Scientist: The target is the iron-molybdenum cofactor-binding protein from Deferribacterales.

Target sequence: MKIAIPLDYNKRISDHFGHSQYFLVAEFVDNQVKNKNIFDAPDHQFGSYPMWLISQNIDVLICKGIGHKAVEILNNKGVKVITGVESADPDEALDKFVKGEVTSTGAFCEGGSSCH

Starting binder: SYSFNELMELLRSPNPGNSEKVVEMMAEFYRELIEALEEELERELSEEEAIESFQRFMQYQRSQLETEEQRRYFDENFDRAIEMIRELQNQ

The two are predicted to dock like this:
């Protein structure tokens, strides 16, 4: 199972999925997080963030805010989306995921920059 | 709906009998890429912008193919996918 978390310039969890600078990608195997790597987010000229995640075979996206169309595309391709995480620390979010303590709050961003 | 892993598996094992499916998969990914990109940018893309974005995205995927036969199979089906996309947008 592959997990992705969008990161800002400071490598904290992005407030808006589509404005991320990096993605942390980790594997979840045998109830443990392994093989954590940070990738540059794609240039918008080369592809969208949802399509990049799909191309990386991501199974779960953990984020704060995200657009409704992005969630729909990801869900249609079998990516589970967990929204509205409270922490800015990606390692804390991964730890909560391992413990089964992560729940989606249904946080979404409205057209562009407004995140609810 | 097609997974991206399914597309890459087909491209890594070239088979002319699968060409129509590969073209259809590429066209589906085009629509999804553009829909996502337009949401991220908060505007519509022109046809030229949309096709250029798709070409650049798929060129990266092409670079992950290991053999000249796989890349040639990609190119043939990709050219057909672009033709289909342009025809649909001109209607």
């Amino acid at each position: 199972m592959k997990i992705a978390i969008p990161l800002d310039y400071n490598k904290r969890i992005s407030d808006h999925f589509g404005h991320s600078q990096y993605f942390l990608v980790a594997e979840f195997v045998d109830n443990q997080v392994k093989n954590k790597n940070i990738f540059d987010a794609p240039d918008h000229q080369f592809g969208s963030y949802p399509m990049w995640l799909i191309s990386q075979n991501i199974d779960v996206l953990i984020c704060k805010g995200i657009g409704h169309k992005a969630v729909e595309i990801l869900n249609n391709k079998g990516v589970k989306v967990i929204t509205g995480v409270e922490s800015a620390d990606p390692d804390e979010a991964l730890d909560k995921f391992v413990k089964g303590e992560v729940t989606s709050t249904g946080a979404f961003c409205e057209g562009g920059s407004s995140c609810h | 709906s097609y997974s991206f892993n399914e597309l890459m598996e087909l491209l890594r094992s070239p088979n002319p009998g699968n060409s129509e499916k590969v073209v259809e998969m590429m066209a589906e990914f085009y629509r999804e890429l553009i829909e996502a990109l337009e949401e991220e940018l908060e505007r519509e893309l022109s046809e030229e912008e949309a096709i250029e974005s798709f070409q650049r995205f798929m060129q990266y995927q092409r670079s992950q193919l290991e053999t000249e036969e796989q890349r040639r199979y990609f190119d043939e089906n990709f050219d057909r996918a672009i033709e289909m996309i342009r025809e649909l947008q001109n209607q």

Colleague: All structures and binding outcomes here are predictions, with no experimental measurements behind them.

Scientist: What does Q61→S do in the binder's third helix?

Colleague: Predicted binding is about the same. The parent sequence has no reliably placed pose, and S61 finds no consistent partner, so the edit is dropped.

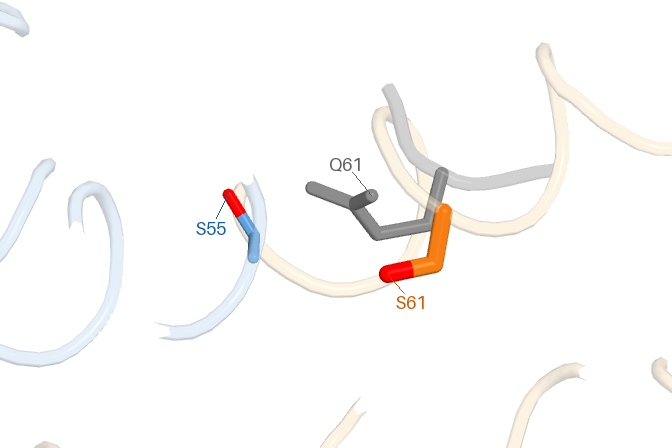
Q61→S near target S55, with the old side chain gray, the new one orange and target residues blue. Throughout, dashed lines are the polar contacts of just the one model drawn; the discussion ignores those that don't recur across predictions.

Scientist: And F4→L, in the first helix?

Colleague: It is roughly level by the score and isn't kept. With either hydrophobic side chain, the binder's placement is uncertain.

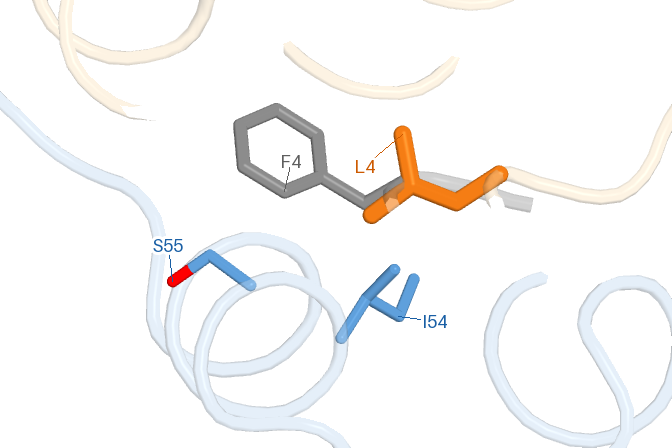
F4→L with target I54 and S55.

Scientist: What about E42→D in a loop, with S53→A in the third helix?

Colleague: Predicted binding hardly changes. Shortening the acid and removing the hydroxyl leave the pose unresolved, and the parent sequence stays.

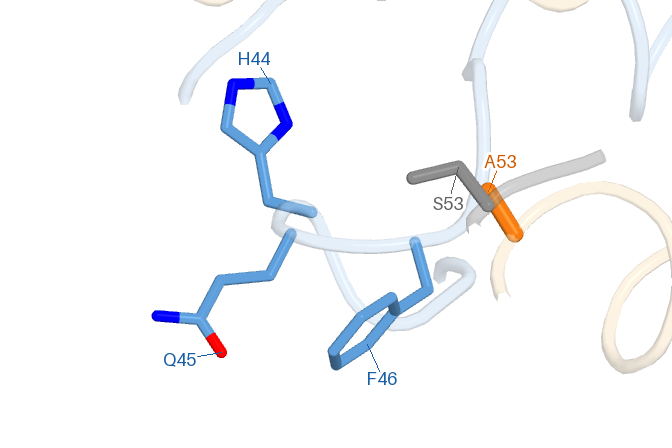
S53→A with target H44, Q45 and F46.

Scientist: Suppose the edit is F4→H?

Colleague: That is also about even by the score, and is set aside. The more polar ring brings no dependable pose.

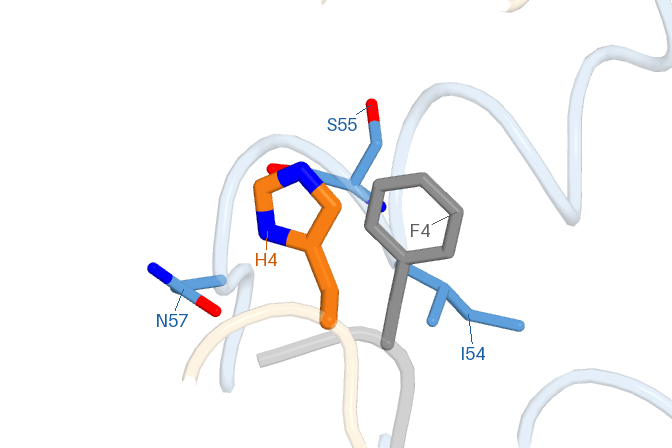
F4→H with target I54, S55 and N57.

Scientist: How does L41→K in the second helix fare with F57→V in the third?

Colleague: The pair is predicted to impair binding. Both edits remove hydrophobic bulk, but without a trustworthy pose, contacts can't explain the loss.

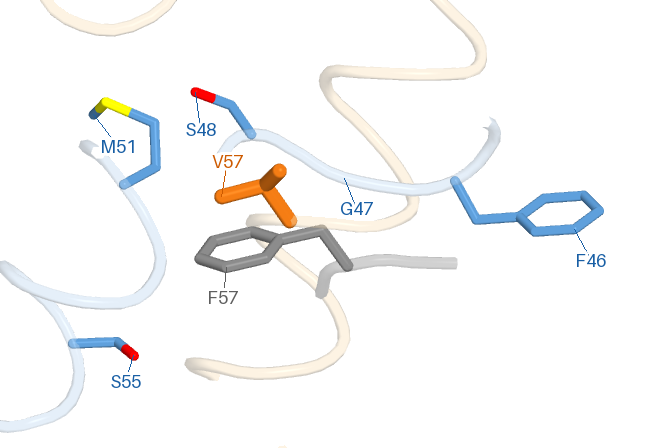
F57→V with target F46, G47, S48, M51 and S55.

Scientist: And E42→W?

Colleague: Predicted binding is weaker. A large aromatic replaces the loop's acid, but docking remains too uncertain to say why that hurts.

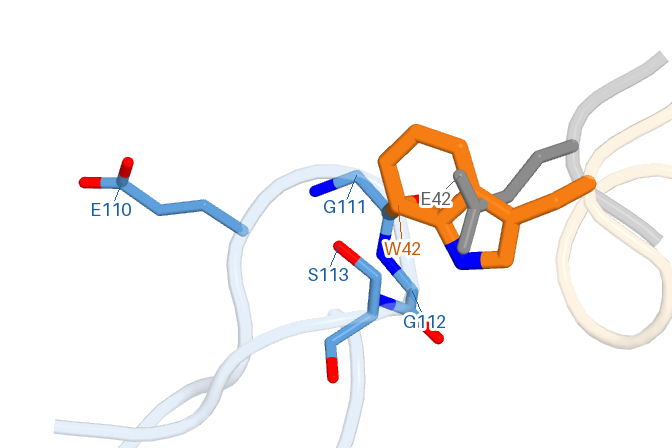
E42→W with target E110, G111, G112 and S113.

Scientist: What happens with E32→D in the second helix and Y60→V in the third?

Colleague: This candidate is far superior by the score and becomes the parent sequence. A defined pose emerges, with D32 resting against target I73 and forming a salt bridge with target K77. V60 has no consistent contact. The shorter acid may suit that lysine, or removing the tyrosine may clear an obstruction; the edits come together, so neither gets sole credit.

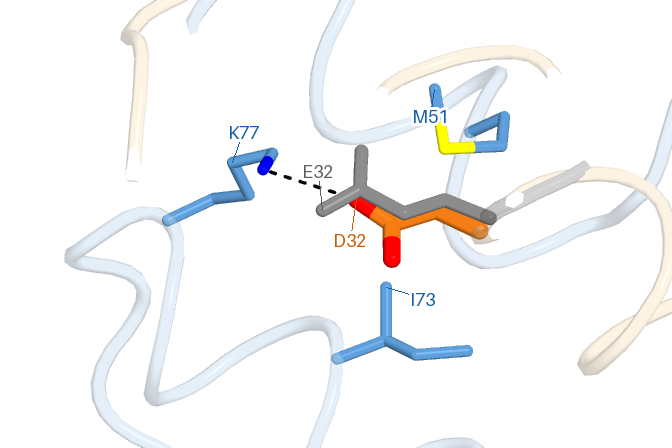
E32→D with target M51, I73 and K77.

Scientist: From there, what do E39→F and E42→Q do?

Colleague: Predicted binding is much weaker, so both are discarded. In the parent sequence, E39 on the second helix lies against target G67 and K69 and hydrogen-bonds to the backbone of H68, K69 and A70. E42 hydrogen-bonds to target S113. With the edits, the pose becomes unreliable. Target H68 begins a helix, where exposed backbone NH groups welcome a carboxylate. Phenylalanine cannot accept those bonds, which plausibly contributes.

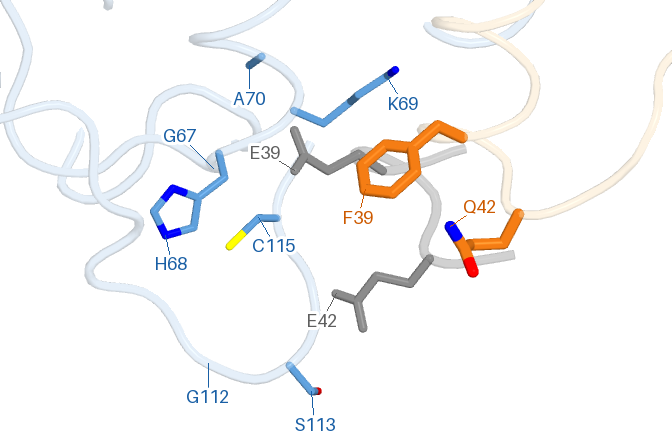
E39→F and E42→Q with target G67, H68, K69, A70 and S113.

Scientist: What about A36→L, on the second helix?

Colleague: It is inferior by the score and isn't kept. A36 touches target P50, while leucine also reaches M51, A70 and I73. However, binder L33 loses target S48, binder L37 loses H44, and binder E39 loses its bond to H68. Despite gains elsewhere, the extra bulk may push the helix out of place.

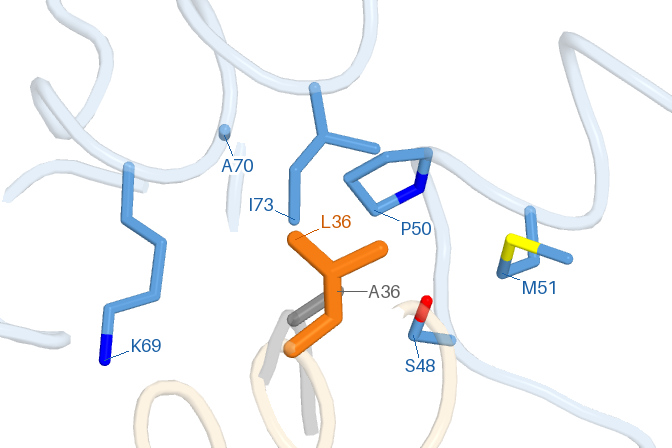
A36→L with target P50, M51, A70 and I73.

Scientist: How does F4→L fare in this parent sequence?

Colleague: Here it is predicted to impair binding, so F4 stays. Both side chains meet target I54 and S55, but with leucine, binder F57 loses its contact with S55. The larger ring may fill this patch better.

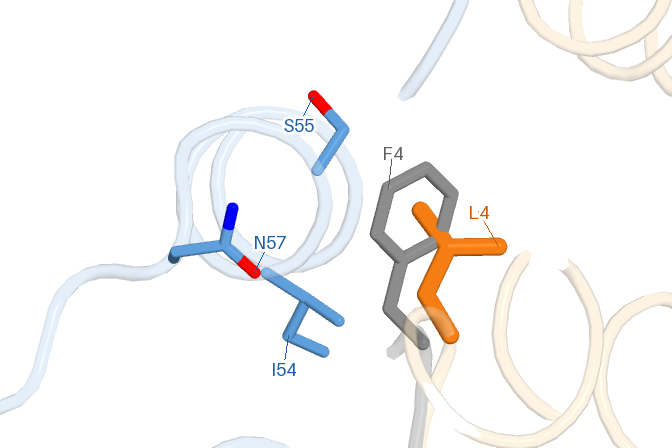
F4→L with target I54, S55 and N57.

Scientist: And N5→K in the first helix, with Q64→K in the third?

Colleague: Predicted binding is stronger, and both edits carry forward. N5 only grazes target N57, whereas K5 lies against it and forms a salt bridge with target D59. Q64 has no regular partner, but K64 hydrogen-bonds to the backbone of target S55. Lysine's reach and charge could help at either position.

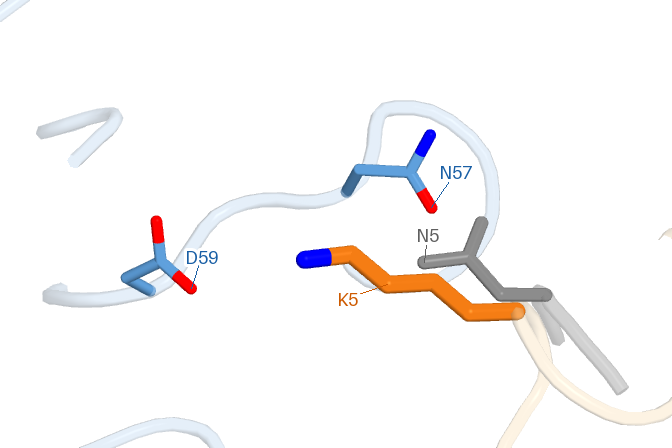
N5→K with target N57 and D59.

Scientist: What comes of E39→F with its neighbor E40→S?

Colleague: That candidate is far inferior by the score and is dropped. F39 still touches target K69 but lacks the glutamate's backbone bonds. E40 lies along target H44, S48 and Y49, hydrogen-bonding to H44 and the Y49 backbone, while serine holds no steady contact. The second helix seems to lose its polar anchors, though their shares can't be separated.

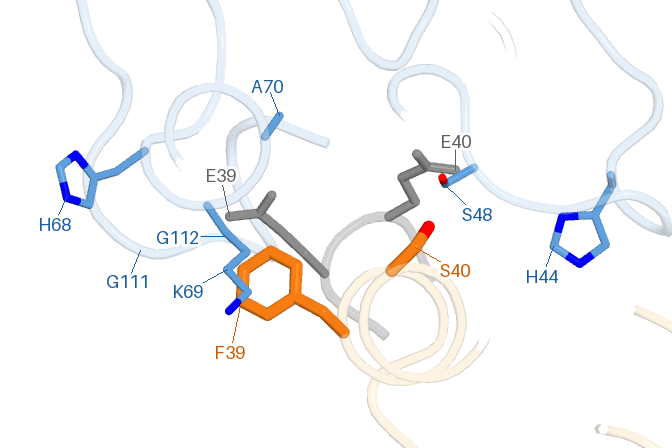
E39→F and E40→S with target H44, S48, H68, K69 and A70.

Scientist: And E40→D alone?

Colleague: It is predicted to impair binding greatly, so E40 remains. Aspartate keeps the charge but only brushes the target around H44, S48 and Y49, without the hydrogen bonds. Being one carbon shorter, it probably fits this site poorly.

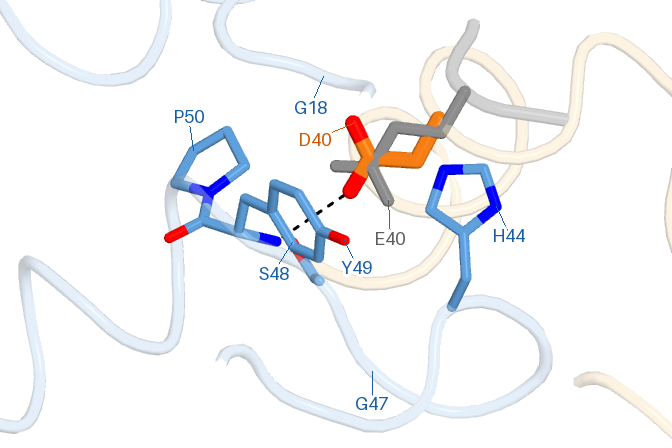
E40→D with target G18, H44, S48, Y49 and P50.

Scientist: What does R56→G do in the third helix?

Colleague: Predicted binding is much stronger, making this the new parent sequence. R56 hydrogen-bonds to target Q45 and leans on Q45 and F46, which glycine scarcely touches. Yet binder S53 now bonds to the backbone of target H44 and G47, and binder E39 regains its bond to H68, although binder E40 loses H44. Glycine usually destabilizes helices, but here removing the arginine may let the target loop sit closer.

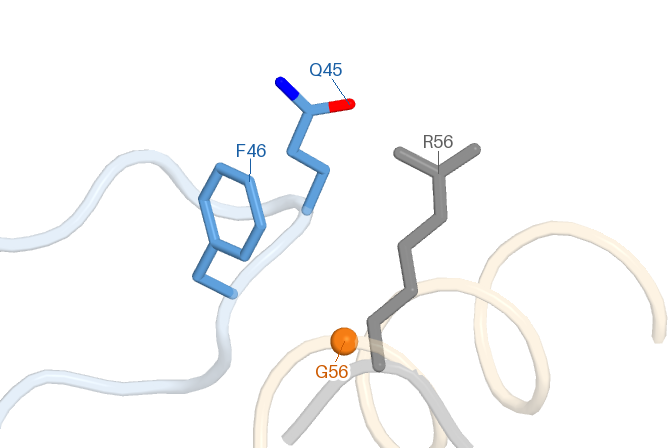
R56→G with target Q45 and F46.

Scientist: How about E39→D together with E40→D?

Colleague: The pair is far inferior by the score and isn't adopted. D39 touches target K69 but loses the backbone bonds to H68, K69 and A70. D40 keeps the bond to target Y49 without lying snugly against S48 and Y49. Charge alone appears insufficient.

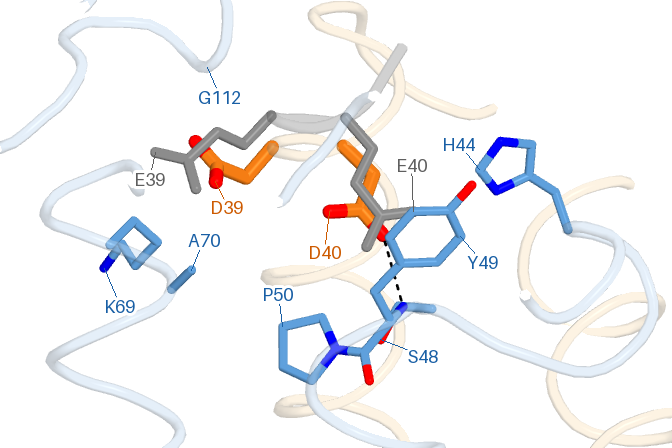
E39→D and E40→D with target S48, Y49, K69 and A70.

Scientist: And E40→D by itself, with G56 in place?

Colleague: Predicted binding is much weaker, and the edit is dropped. The bond to the target's Y49 backbone survives, but the close fit against S48 and Y49 goes, as does binder S1's packing against target N76. Glutamate's length again seems important, though these modest changes don't fully explain so large a loss.

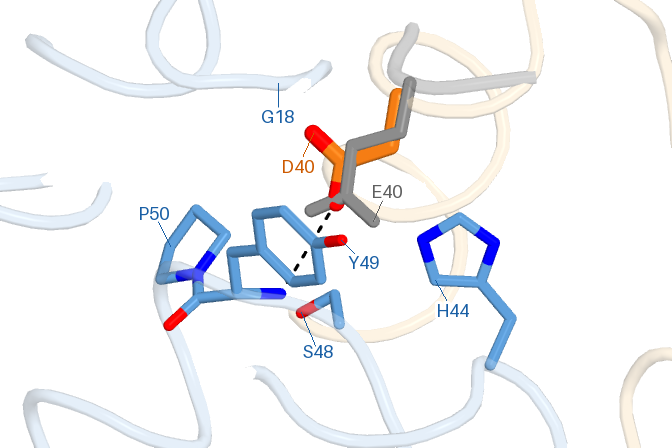
E40→D with target H44, S48, Y49 and P50.

Scientist: Which design is best overall?

Colleague: The one carrying N5→K, E32→D, R56→G, Y60→V and Q64→K. Its predicted binding is far stronger than the starting binder's, and its modelled interface is confident.

Final binder: SYSFKELMELLRSPNPGNSEKVVEMMAEFYRDLIEALEEELERELSEEEAIESFQGFMQVQRSKLETEEQRRYFDENFDRAIEMIRELQNQ

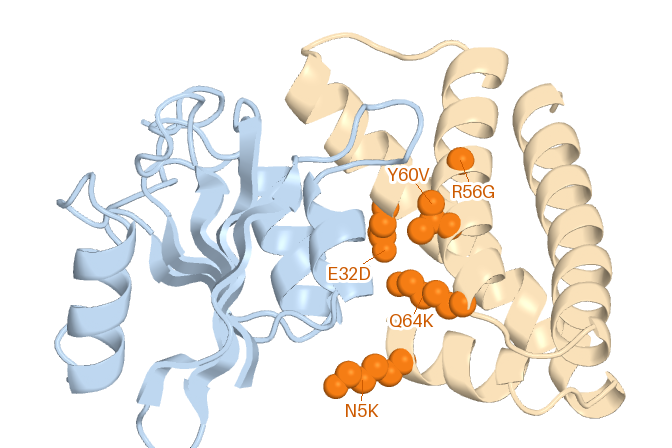
The whole final complex, with the target pale blue, the binder pale orange and side chains that differ from the start as orange spheres.

Scientist: So what does this target want from a binder?

Colleague: The predictions favor acids along the binder's second helix. E39 bonds to the target backbone from H68 to A70, E40 bonds to the Y49 backbone, and E28 and D32 pair with target K77. Position 40 has the clearest preference for glutamate; position 39 probably shares it, but changes only alongside other edits.

They also favor hydrophobic cover, with binder F29, L33 and F57 around target M51, binder L37 by target H44 and S48, and binder F4 against target I54 and S55. Small residues suit the close approaches: binder A36 at target P50, and binder G56 beside the loop whose backbone binder S53 bonds to. The lysines at binder 5 and 64 are favored as a pair, as are D32 and V60.

The things to avoid are shortening the glutamates at binder 39 and 40, adding bulk at 36, restoring arginine at 56 and trading F4 for leucine. A side chain that touches more of the target can still weaken predicted binding, apparently by displacing its neighbors.